Designing a minibinder against aspartate 1-decarboxylase

A tyrosine on a beta strand is the landmark of this site on bacterial aspartate 1-decarboxylase, offering a binder both a ring to lean on and a hydrogen bond. Phenylalanines and methionines extend the surface into a hydrophobic patch, with arginines around its edges.

The target sequence is: MKRMILKSLIHGAVVKEANIDYVGSITIDEELMEKSGLSENETVFVVDRSNGNRIYTYVIKGDRGSGMIAMNGAAAHRVKEGDVIDIMAFVLSEGQINPLAIEVNDSNGFLRNIDSDRL

The starting design, an 87-residue minibinder, is: HEEEEEELSEEEIMEMYEELKPIFQDFFDENPELFMGPDGEETIEEARERFMETFDETMEEFMRENPNGNIDYQEVFNAFMMRMFHV

In silico complex, binder last:
């Protein structure tokens, strides 16, 4: 009955910075975190559409409304500035949930919620 | 004191493993594309085997580090994903 279910999705984000000298993490604009239901220090799965790489790392908060998406530490070796990525969080749940899935523009501005029927 | 209860029995370990295993199997079966390598390098069956091997390794490590058995299944999943996809 328990299953790992998609809780959060940020679809089509553009990596703005990649900084190899930090602890492994992903910085995400706080507005996008709020709209997608992500919390600071939550772990996320990142799929890089540009090169097919996949990483799992934790979230740190970026300045609200900045459009910042930064790959920090070892993650910056696999996911590069300019890459288009999808960011996902999964949760263990006994029932169905409606994920908070959002689509963003080329500047990482919020575009729309994605209906769970289209996931 | 909780230290006197810190060691899990073999039965408790097996029960936890038996609860988690189908959860992870279902996750793979629902999302095989997330875990498969580049096209043509492995079959779905090979990817499933690698996935489940990683799960087994994760359980072994997690149990070693948490002998008191107060296991959060979400944290097992997080550790598994870190093992699968950490640089």
């Amino acid at each position: 009955m328990k299953r790992m279910i998609l809780k959060s999705l940020i679809h089509g984000a553009v990596v703005k910075e990649a900084n190899i000298d930090y602890v492994g993490s992903i910085t995400i604009d706080e507005e996008l975190m709020e709209k997608s239901g992500l919390s600071e220090n939550e772990t996320v799965f990142v799929v890089d559409r540009s090169n097919g790489n996949r990483i799992y790392t934790y979230v740190i908060k970026g300045d609200r409304g900045s459009g910042m998406i930064a790959m920090n530490g070892a993650a910056a070796h696999r996911v590069k500035e300019g890459d288009v990525i999808d960011i996902m969080a999964f949760v263990l749940s006994e029932g169905q949930i409606n994920p908070l899935a959002i689509e963003v523009n080329d500047s990482n501005g919020f575009l729309r919620n994605i209906d769970s029927d289209r996931l | 004191h909780e230290e006197e209860e810190e060691e899990l029995s073999e039965e408790e370990i097996m029960e936890m493993y038996e609860e988690l295993k189908p959860i992870f199997q279902d996750f793979f079966d629902e999302n095989p594309e997330l875990f498969m390598g580049p096209d043509g390098e492995e079959t779905i069956e090979e990817a499933r085997e690698r996935f489940m091997e990683t799960f087994d390794e994760t359980m072994e490590e997690f149990m070693r580090e948490n002998p008191n058995g107060n296991i959060d299944y979400q944290e097992v999943f997080n550790a598994f994903m870190m093992r699968m996809f950490h640089v």

Nothing here is measured: the structures are predicted, and every effect on binding is computed from the modelled interface.

The binder starts out using two helices and a loop. On helix 1, I23 lies against target K2 and L92, F27 covers target M4 and F90, and D26 and E30 form salt bridges with target R3. In the following loop, L34 rests on target F45 and makes a backbone hydrogen bond to target R54. Helix 3 lays F77 on target M4 and F90, gathers N78, M81, M82 and F85 around the tyrosine, target Y56, and leads to V87, which meets target A74 and R78. All changes are made in the binder.

Step 1. E53->R with F80->T is predicted to be beneficial, and the pair is carried forward as the running best. Neither position holds a steady contact with the target, before or after. Elsewhere, binder I23 gains target R3, and binder L34 reaches target M88 and F90. The binder may be settling differently against the sheet, but the effect looks indirect and cannot be assigned to either change.

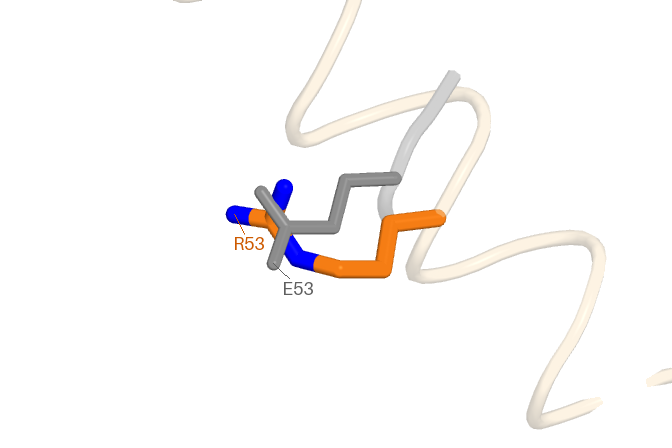
E53->R, with no target residue near enough to draw; in the close-ups, old side chains are gray, new ones orange and target residues blue. Dashes in these pictures mark polar contacts in a single prediction; a bond that most other predictions lack is treated as absent in the text.

Step 2. N31->E, L34->I, F85->Q and V87->I together come out far behind in the prediction. Binder E31 makes a new salt bridge with target R54, but the pose shifts and the bridge to target R3 goes. I34 no longer reaches target M88 and F90, Q85 only grazes the surface where the phenylalanine covered target F45 and R54 through Y56, and I87 leaves the target helix. Lost hydrophobic packing probably outweighs the new charge pair.

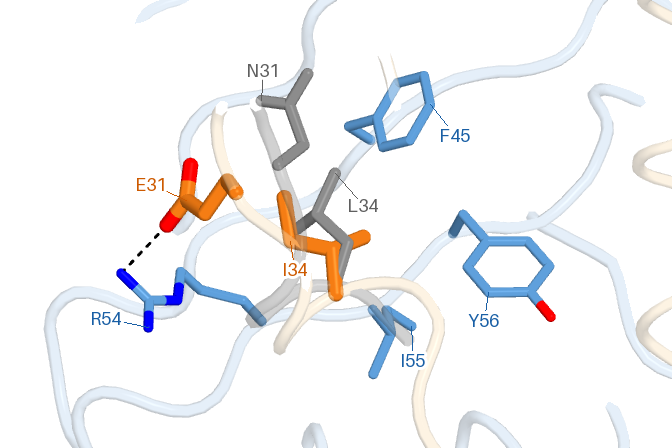
L34->I and N31->E beside target F45, R54, I55 and Y56, with the old binder laid onto the new pose.

Step 3. With Q74->V, M81->Q, F85->V and V87->Y, predicted binding is much weaker. No reliable pose emerges, so only the old contacts can guide us. Valine cannot make the side-chain hydrogen bonds that binder Q74 offers the backbone of target F90 and L92, and the cover over target F45 and Y56 becomes smaller and more polar. Any of these could contribute.

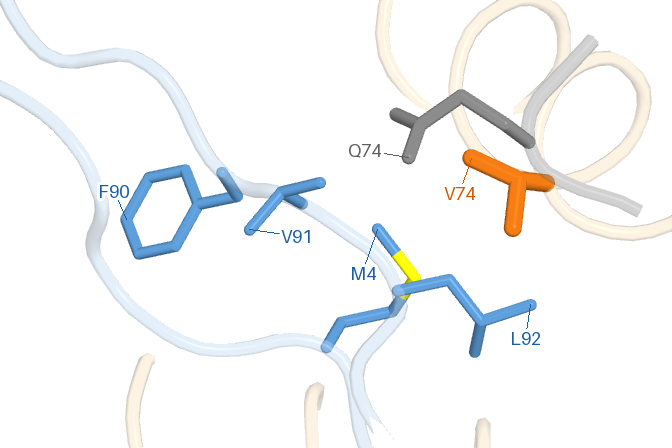
Q74->V near target M4, F90, V91 and L92, with the variant laid onto the earlier design's pose.

Step 4. E30->R with G37->E is predicted to be neutral, and the running best stands. Binder R30 trades the salt bridge with target R3 for a like-charge neighbor, yet packs against that arginine and hydrogen bonds to the backbone of target M4. Binder E37 pairs with target R78, where the glycine only brushed target G52. Gains and losses may simply cancel.

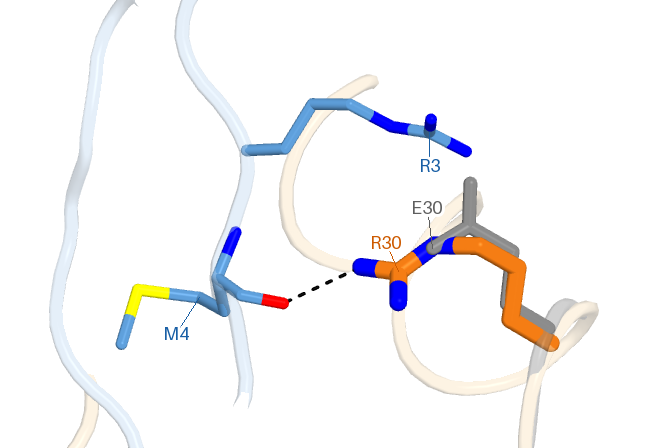
E30->R beside target R3 and M4.

Step 5. E30->D and F85->M leave predicted binding about where it was, and neither is kept. The shorter acid still reaches target R3. Methionine covers the same target residues as the phenylalanine and adds a main-chain hydrogen bond with target Y56, suggesting that position 85 can do without a ring. Elsewhere, binder F27 and F77 gain target F45, while binder I23 loses target R3 and M4.

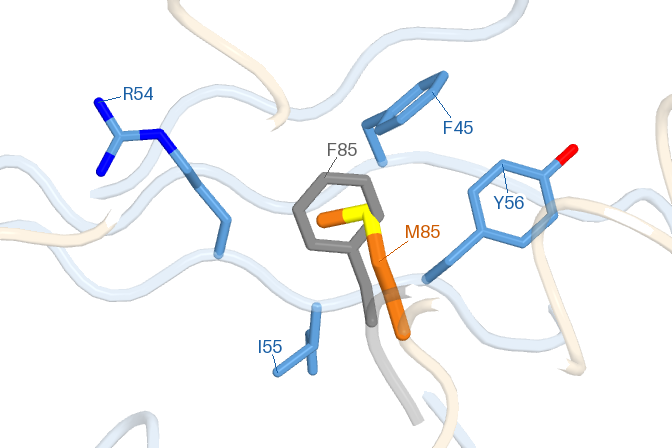
F85->M against target F45, R54, I55 and Y56.

Step 6. F27->Y, E30->L, F85->S and V87->I are predicted to diminish binding sharply. The binder can no longer be placed with confidence. Serine is too small and polar to replace a ring over target F45 and Y56, and leucine cannot form a salt bridge with target R3. Both are plausible costs, though the four changes are not separated.

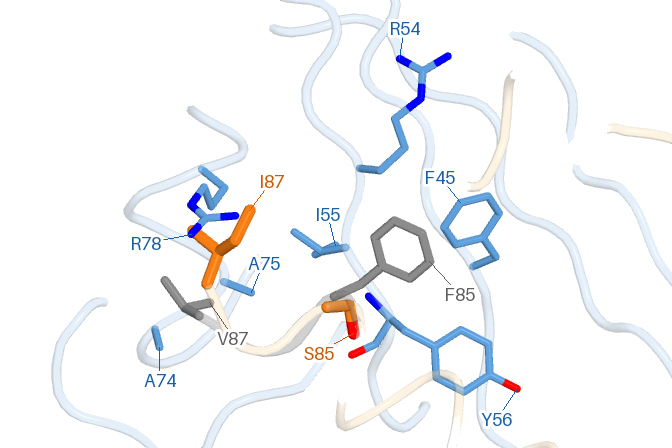
V87->I and F85->S near target F45, Y56, A74 and R78, with the variant laid onto the earlier design's pose.

Step 7. The combination of F27->Y, E30->Q, E33->W and M82->Y comes out behind in the prediction. Binder Y27 still sits on target M4 and F90, and W33 keeps the backbone hydrogen bond to target R54. However, Q30 hardly reaches target R3, and Y82 only skims target Y56, where the methionine lay against both Y56 and Y58. Both interface helices appear to lose some grip.

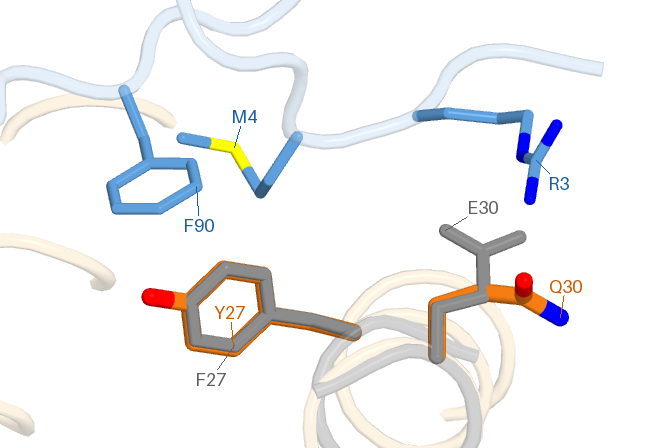
F27->Y and E30->Q beside target R3, M4 and F90.

Step 8. E7->P, P22->E, I44->V and P67->G come out level in the prediction and are not carried forward. None of these positions engages the target steadily with either side chain. Proline and glycine substitutions can alter backbone flexibility considerably, but the interface seems indifferent to this set.

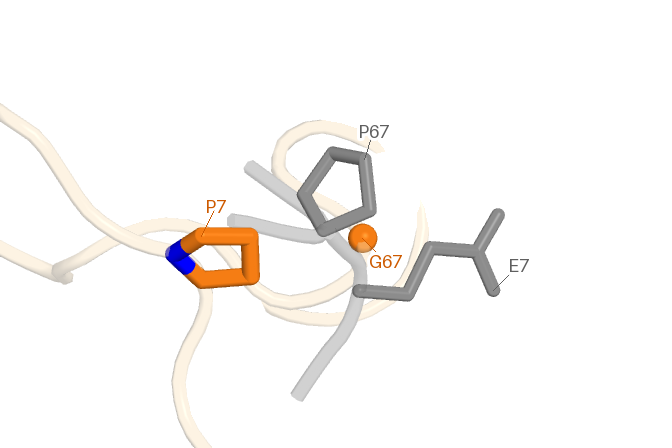
E7->P and P67->G, with the old binder laid onto the new pose and no target residue close enough to draw.

Step 9. F27->Y with E30->L is predicted to be deleterious. The tyrosine retains target M4 and F90, but the leucine scarcely meets target R3, and binder I23 loses target M4. The cost could come from a hydroxyl in a hydrophobic patch, the lost polar contact at 30, or both. Step 6 includes this pair and falls much further, which points to an additional cost from its changes at 85 and 87.

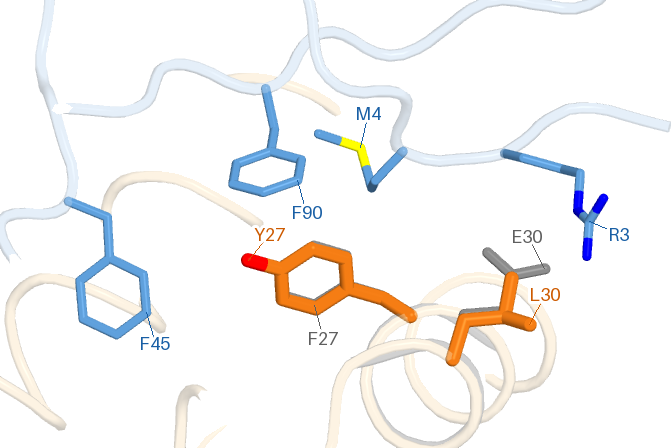
F27->Y and E30->L with target R3, M4, F45 and F90.

Step 10. After D26->N, F27->H, E30->V and L34->T, predicted binding is far weaker, and there is no trustworthy pose to inspect. In the running best, binder F27 and L34 between them cover target M4, F45, M88 and F90. Histidine and threonine are probably too polar or too small for that surface, and two acids near target R3 disappear at the same time.

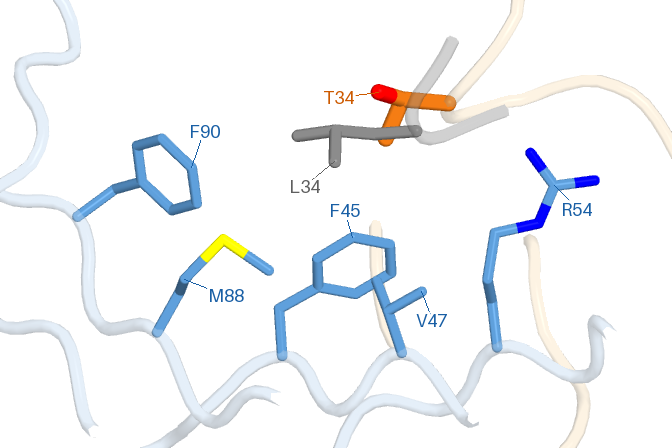
L34->T with target F45, V47, R54, M88 and F90.

Step 11. E30->D with M81->I is predicted to be neutral, so the running best is unchanged. Aspartate again holds target R3, and isoleucine takes over the methionine's packing against target F45 and Y56, as one hydrophobic side chain often can for another. Binder F27 and N31 gain contacts on the sheet, while binder V87 leaves target A74 and R78 and binder L34 loses its hydrogen bond to target R54.

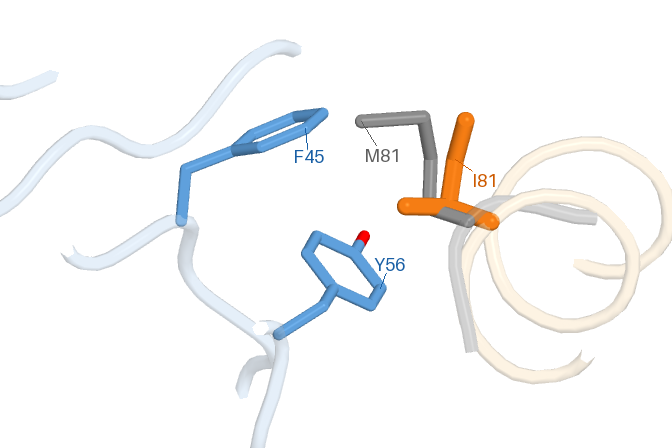
M81->I against target F45 and Y56.

Step 12. F27->M and L34->V are predicted to be strongly deleterious. Methionine keeps the ring's partners, target M4 and F90. Valine holds on to target F45 and R54 but falls short of target M88 and F90, as isoleucine does in step 2. This suggests that leucine's reach matters, although losing the ring at 27 may also hurt. Extra contacts from binder V87 to target I55 and A75 do not make up for it.

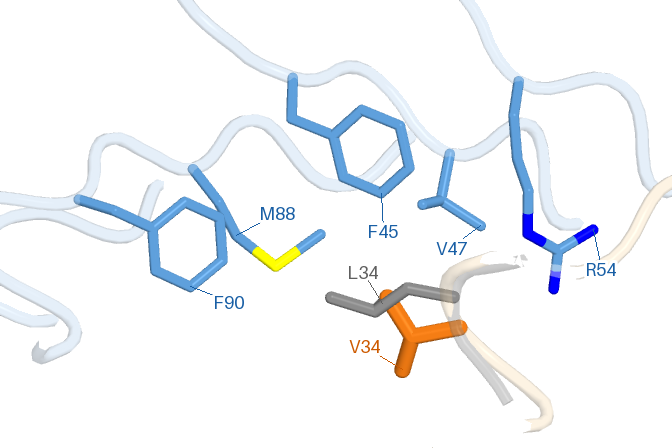
L34->V with target F45, V47, R54, M88 and F90.

Step 13. E30->D, L34->Q, M81->F and F85->S come out far behind in the prediction, with no dependable placement of the binder. Aspartate at 30 has been tolerated twice, so suspicion falls on the others. Glutamine and serine put polar groups where hydrophobic side chains covered target F45, and a rigid ring at 81 may crowd target F45 and Y56.

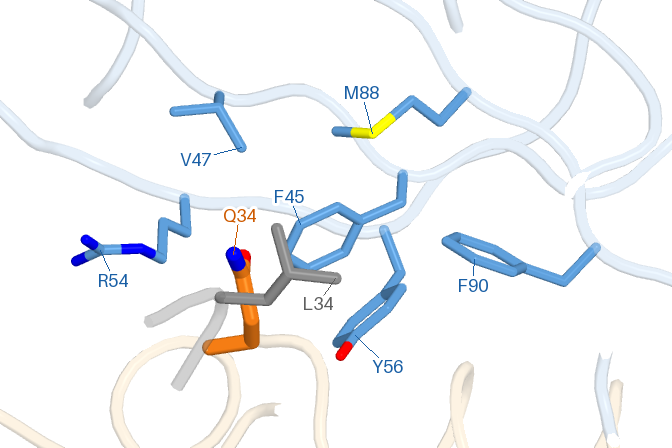
L34->Q with target F45, R54, Y56, M88 and F90.

Step 14. P32->A and N70->H make no appreciable difference to predicted binding and are left behind. Both are loop positions without a lasting target contact in either form. Binder I23 slips off target M4, apparently at little cost.

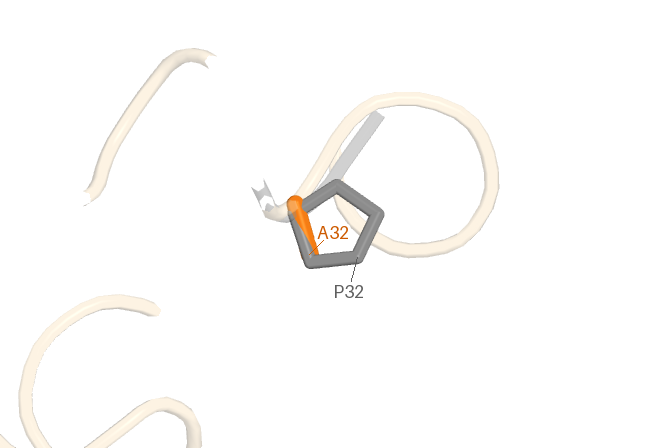
P32->A, with no target residue near enough to draw.

Step 15. I23->T, F27->L, F77->W and F85->Y are predicted to diminish binding greatly. The contacts do not readily explain it. Binder L27, W77 and Y85 keep their predecessors' partners, and the latter two add hydrogen bonds to target Y56. T23 bonds to the backbone of target K2 but gives up target L92, and binder L34 loses target F90. The reshaped side chains may touch much the same surface while fitting it less well.

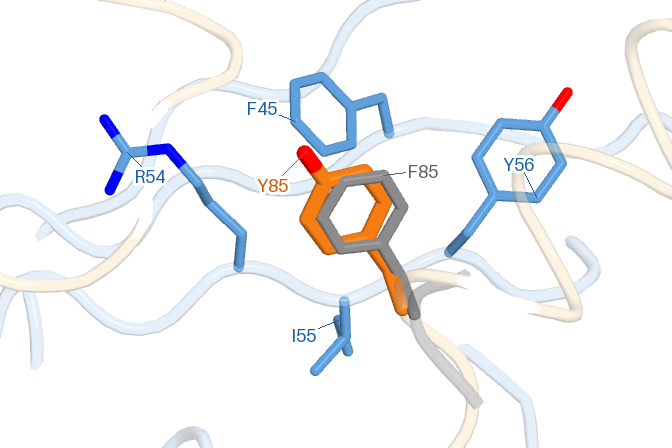
F85->Y against target F45, R54, I55 and Y56.

Step 16. P22->Q, E30->R, G37->E and A47->I are predicted to boost binding, and all four enter the running best. As in step 4, binder R30 exchanges its salt bridge for packing against target R3 and a hydrogen bond to the backbone of target M4, while E37 pairs with target R78. That pair alone is neutral, so the difference lies with Q22, I47 or their combination with it. Neither has a steady target contact. Removing a proline from helix 1 or enlarging a side chain in helix 2 might steady the binder.

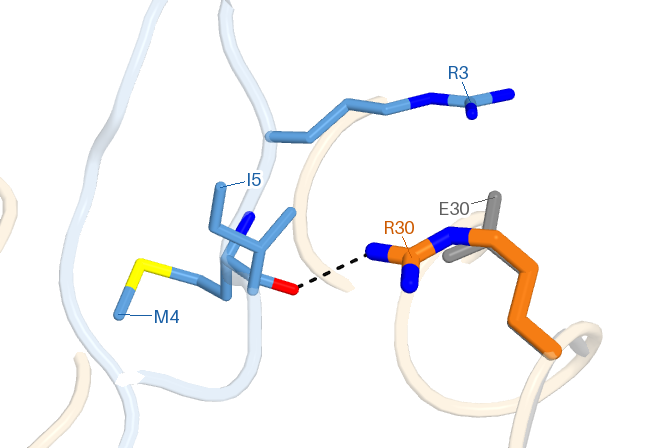
E30->R beside target R3, M4 and I5.

Step 17. H1->S with E65->A is predicted to be neutral against the new running best and is not kept. Neither position makes a persistent target contact, before or after. Binder D26 loses its packing against target R3 without evident consequence.

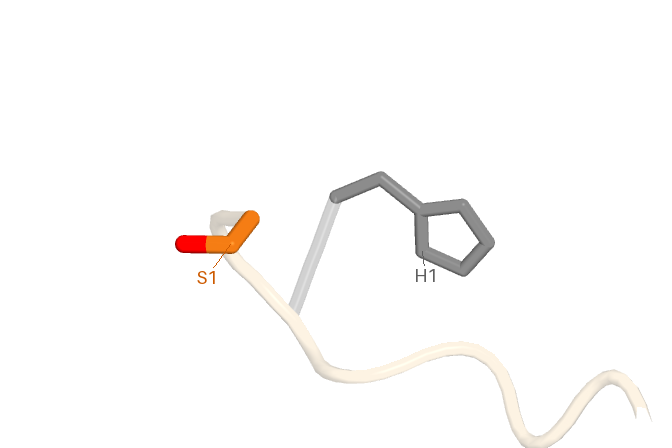
H1->S, with the old binder laid onto the new pose and no target residue close enough to draw.

The best design overall is the one from step 16, carrying P22->Q, E30->R, G37->E, A47->I, E53->R and F80->T. Its predicted binding is stronger than that of the start, and its interface is modelled with confidence.

Its sequence is: HEEEEEELSEEEIMEMYEELKQIFQDFFDRNPELFMEPDGEETIEEIRERFMRTFDETMEEFMRENPNGNIDYQEVFNATMMRMFHV

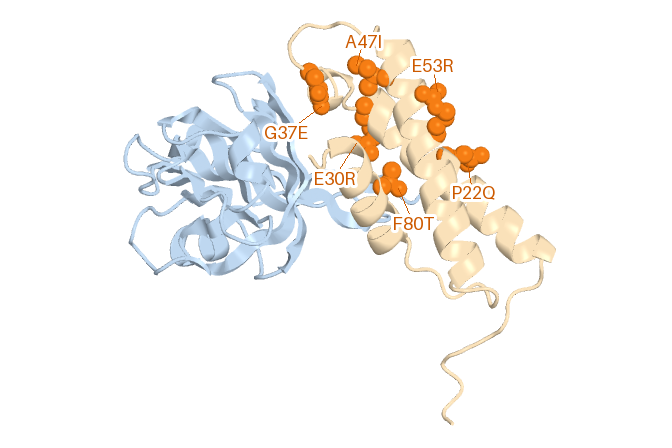
The whole final complex, with the target pale blue, the binder pale orange and side chains that differ from the start as orange spheres.

What the predictions favor on this target is, first, a well-fitted hydrophobic cover for the sheet. Binder F27 and F77 lie over target M4 and F90, and a leucine at 34 spans target F45, M88 and F90. Binder positions 81 and 85 suit substantial nonpolar side chains against target F45 and Y56: methionine or isoleucine at 81, phenylalanine or methionine at 85. Around this core, the best design retains hydrogen bonds from its loop backbone to target R54, from Q74 to the backbone of target F90 and L92, and from N78 to target T43 and Y56.

The rim allows more choice. Binder position 30 accommodates glutamate, aspartate or arginine, each making a polar contact with target R3 or the neighboring backbone, although arginine is only tried alongside the glutamate at 37 that pairs with target R78. Positions away from the target deserve attention too, since both predicted gains involve them. The predictions argue against small or polar residues at 85, beta-branched or polar ones at 34, replacing F27, leaving 30 without a polar contact, and reshaping several core side chains at once, with the caution that each of these lessons comes from changes made in combination.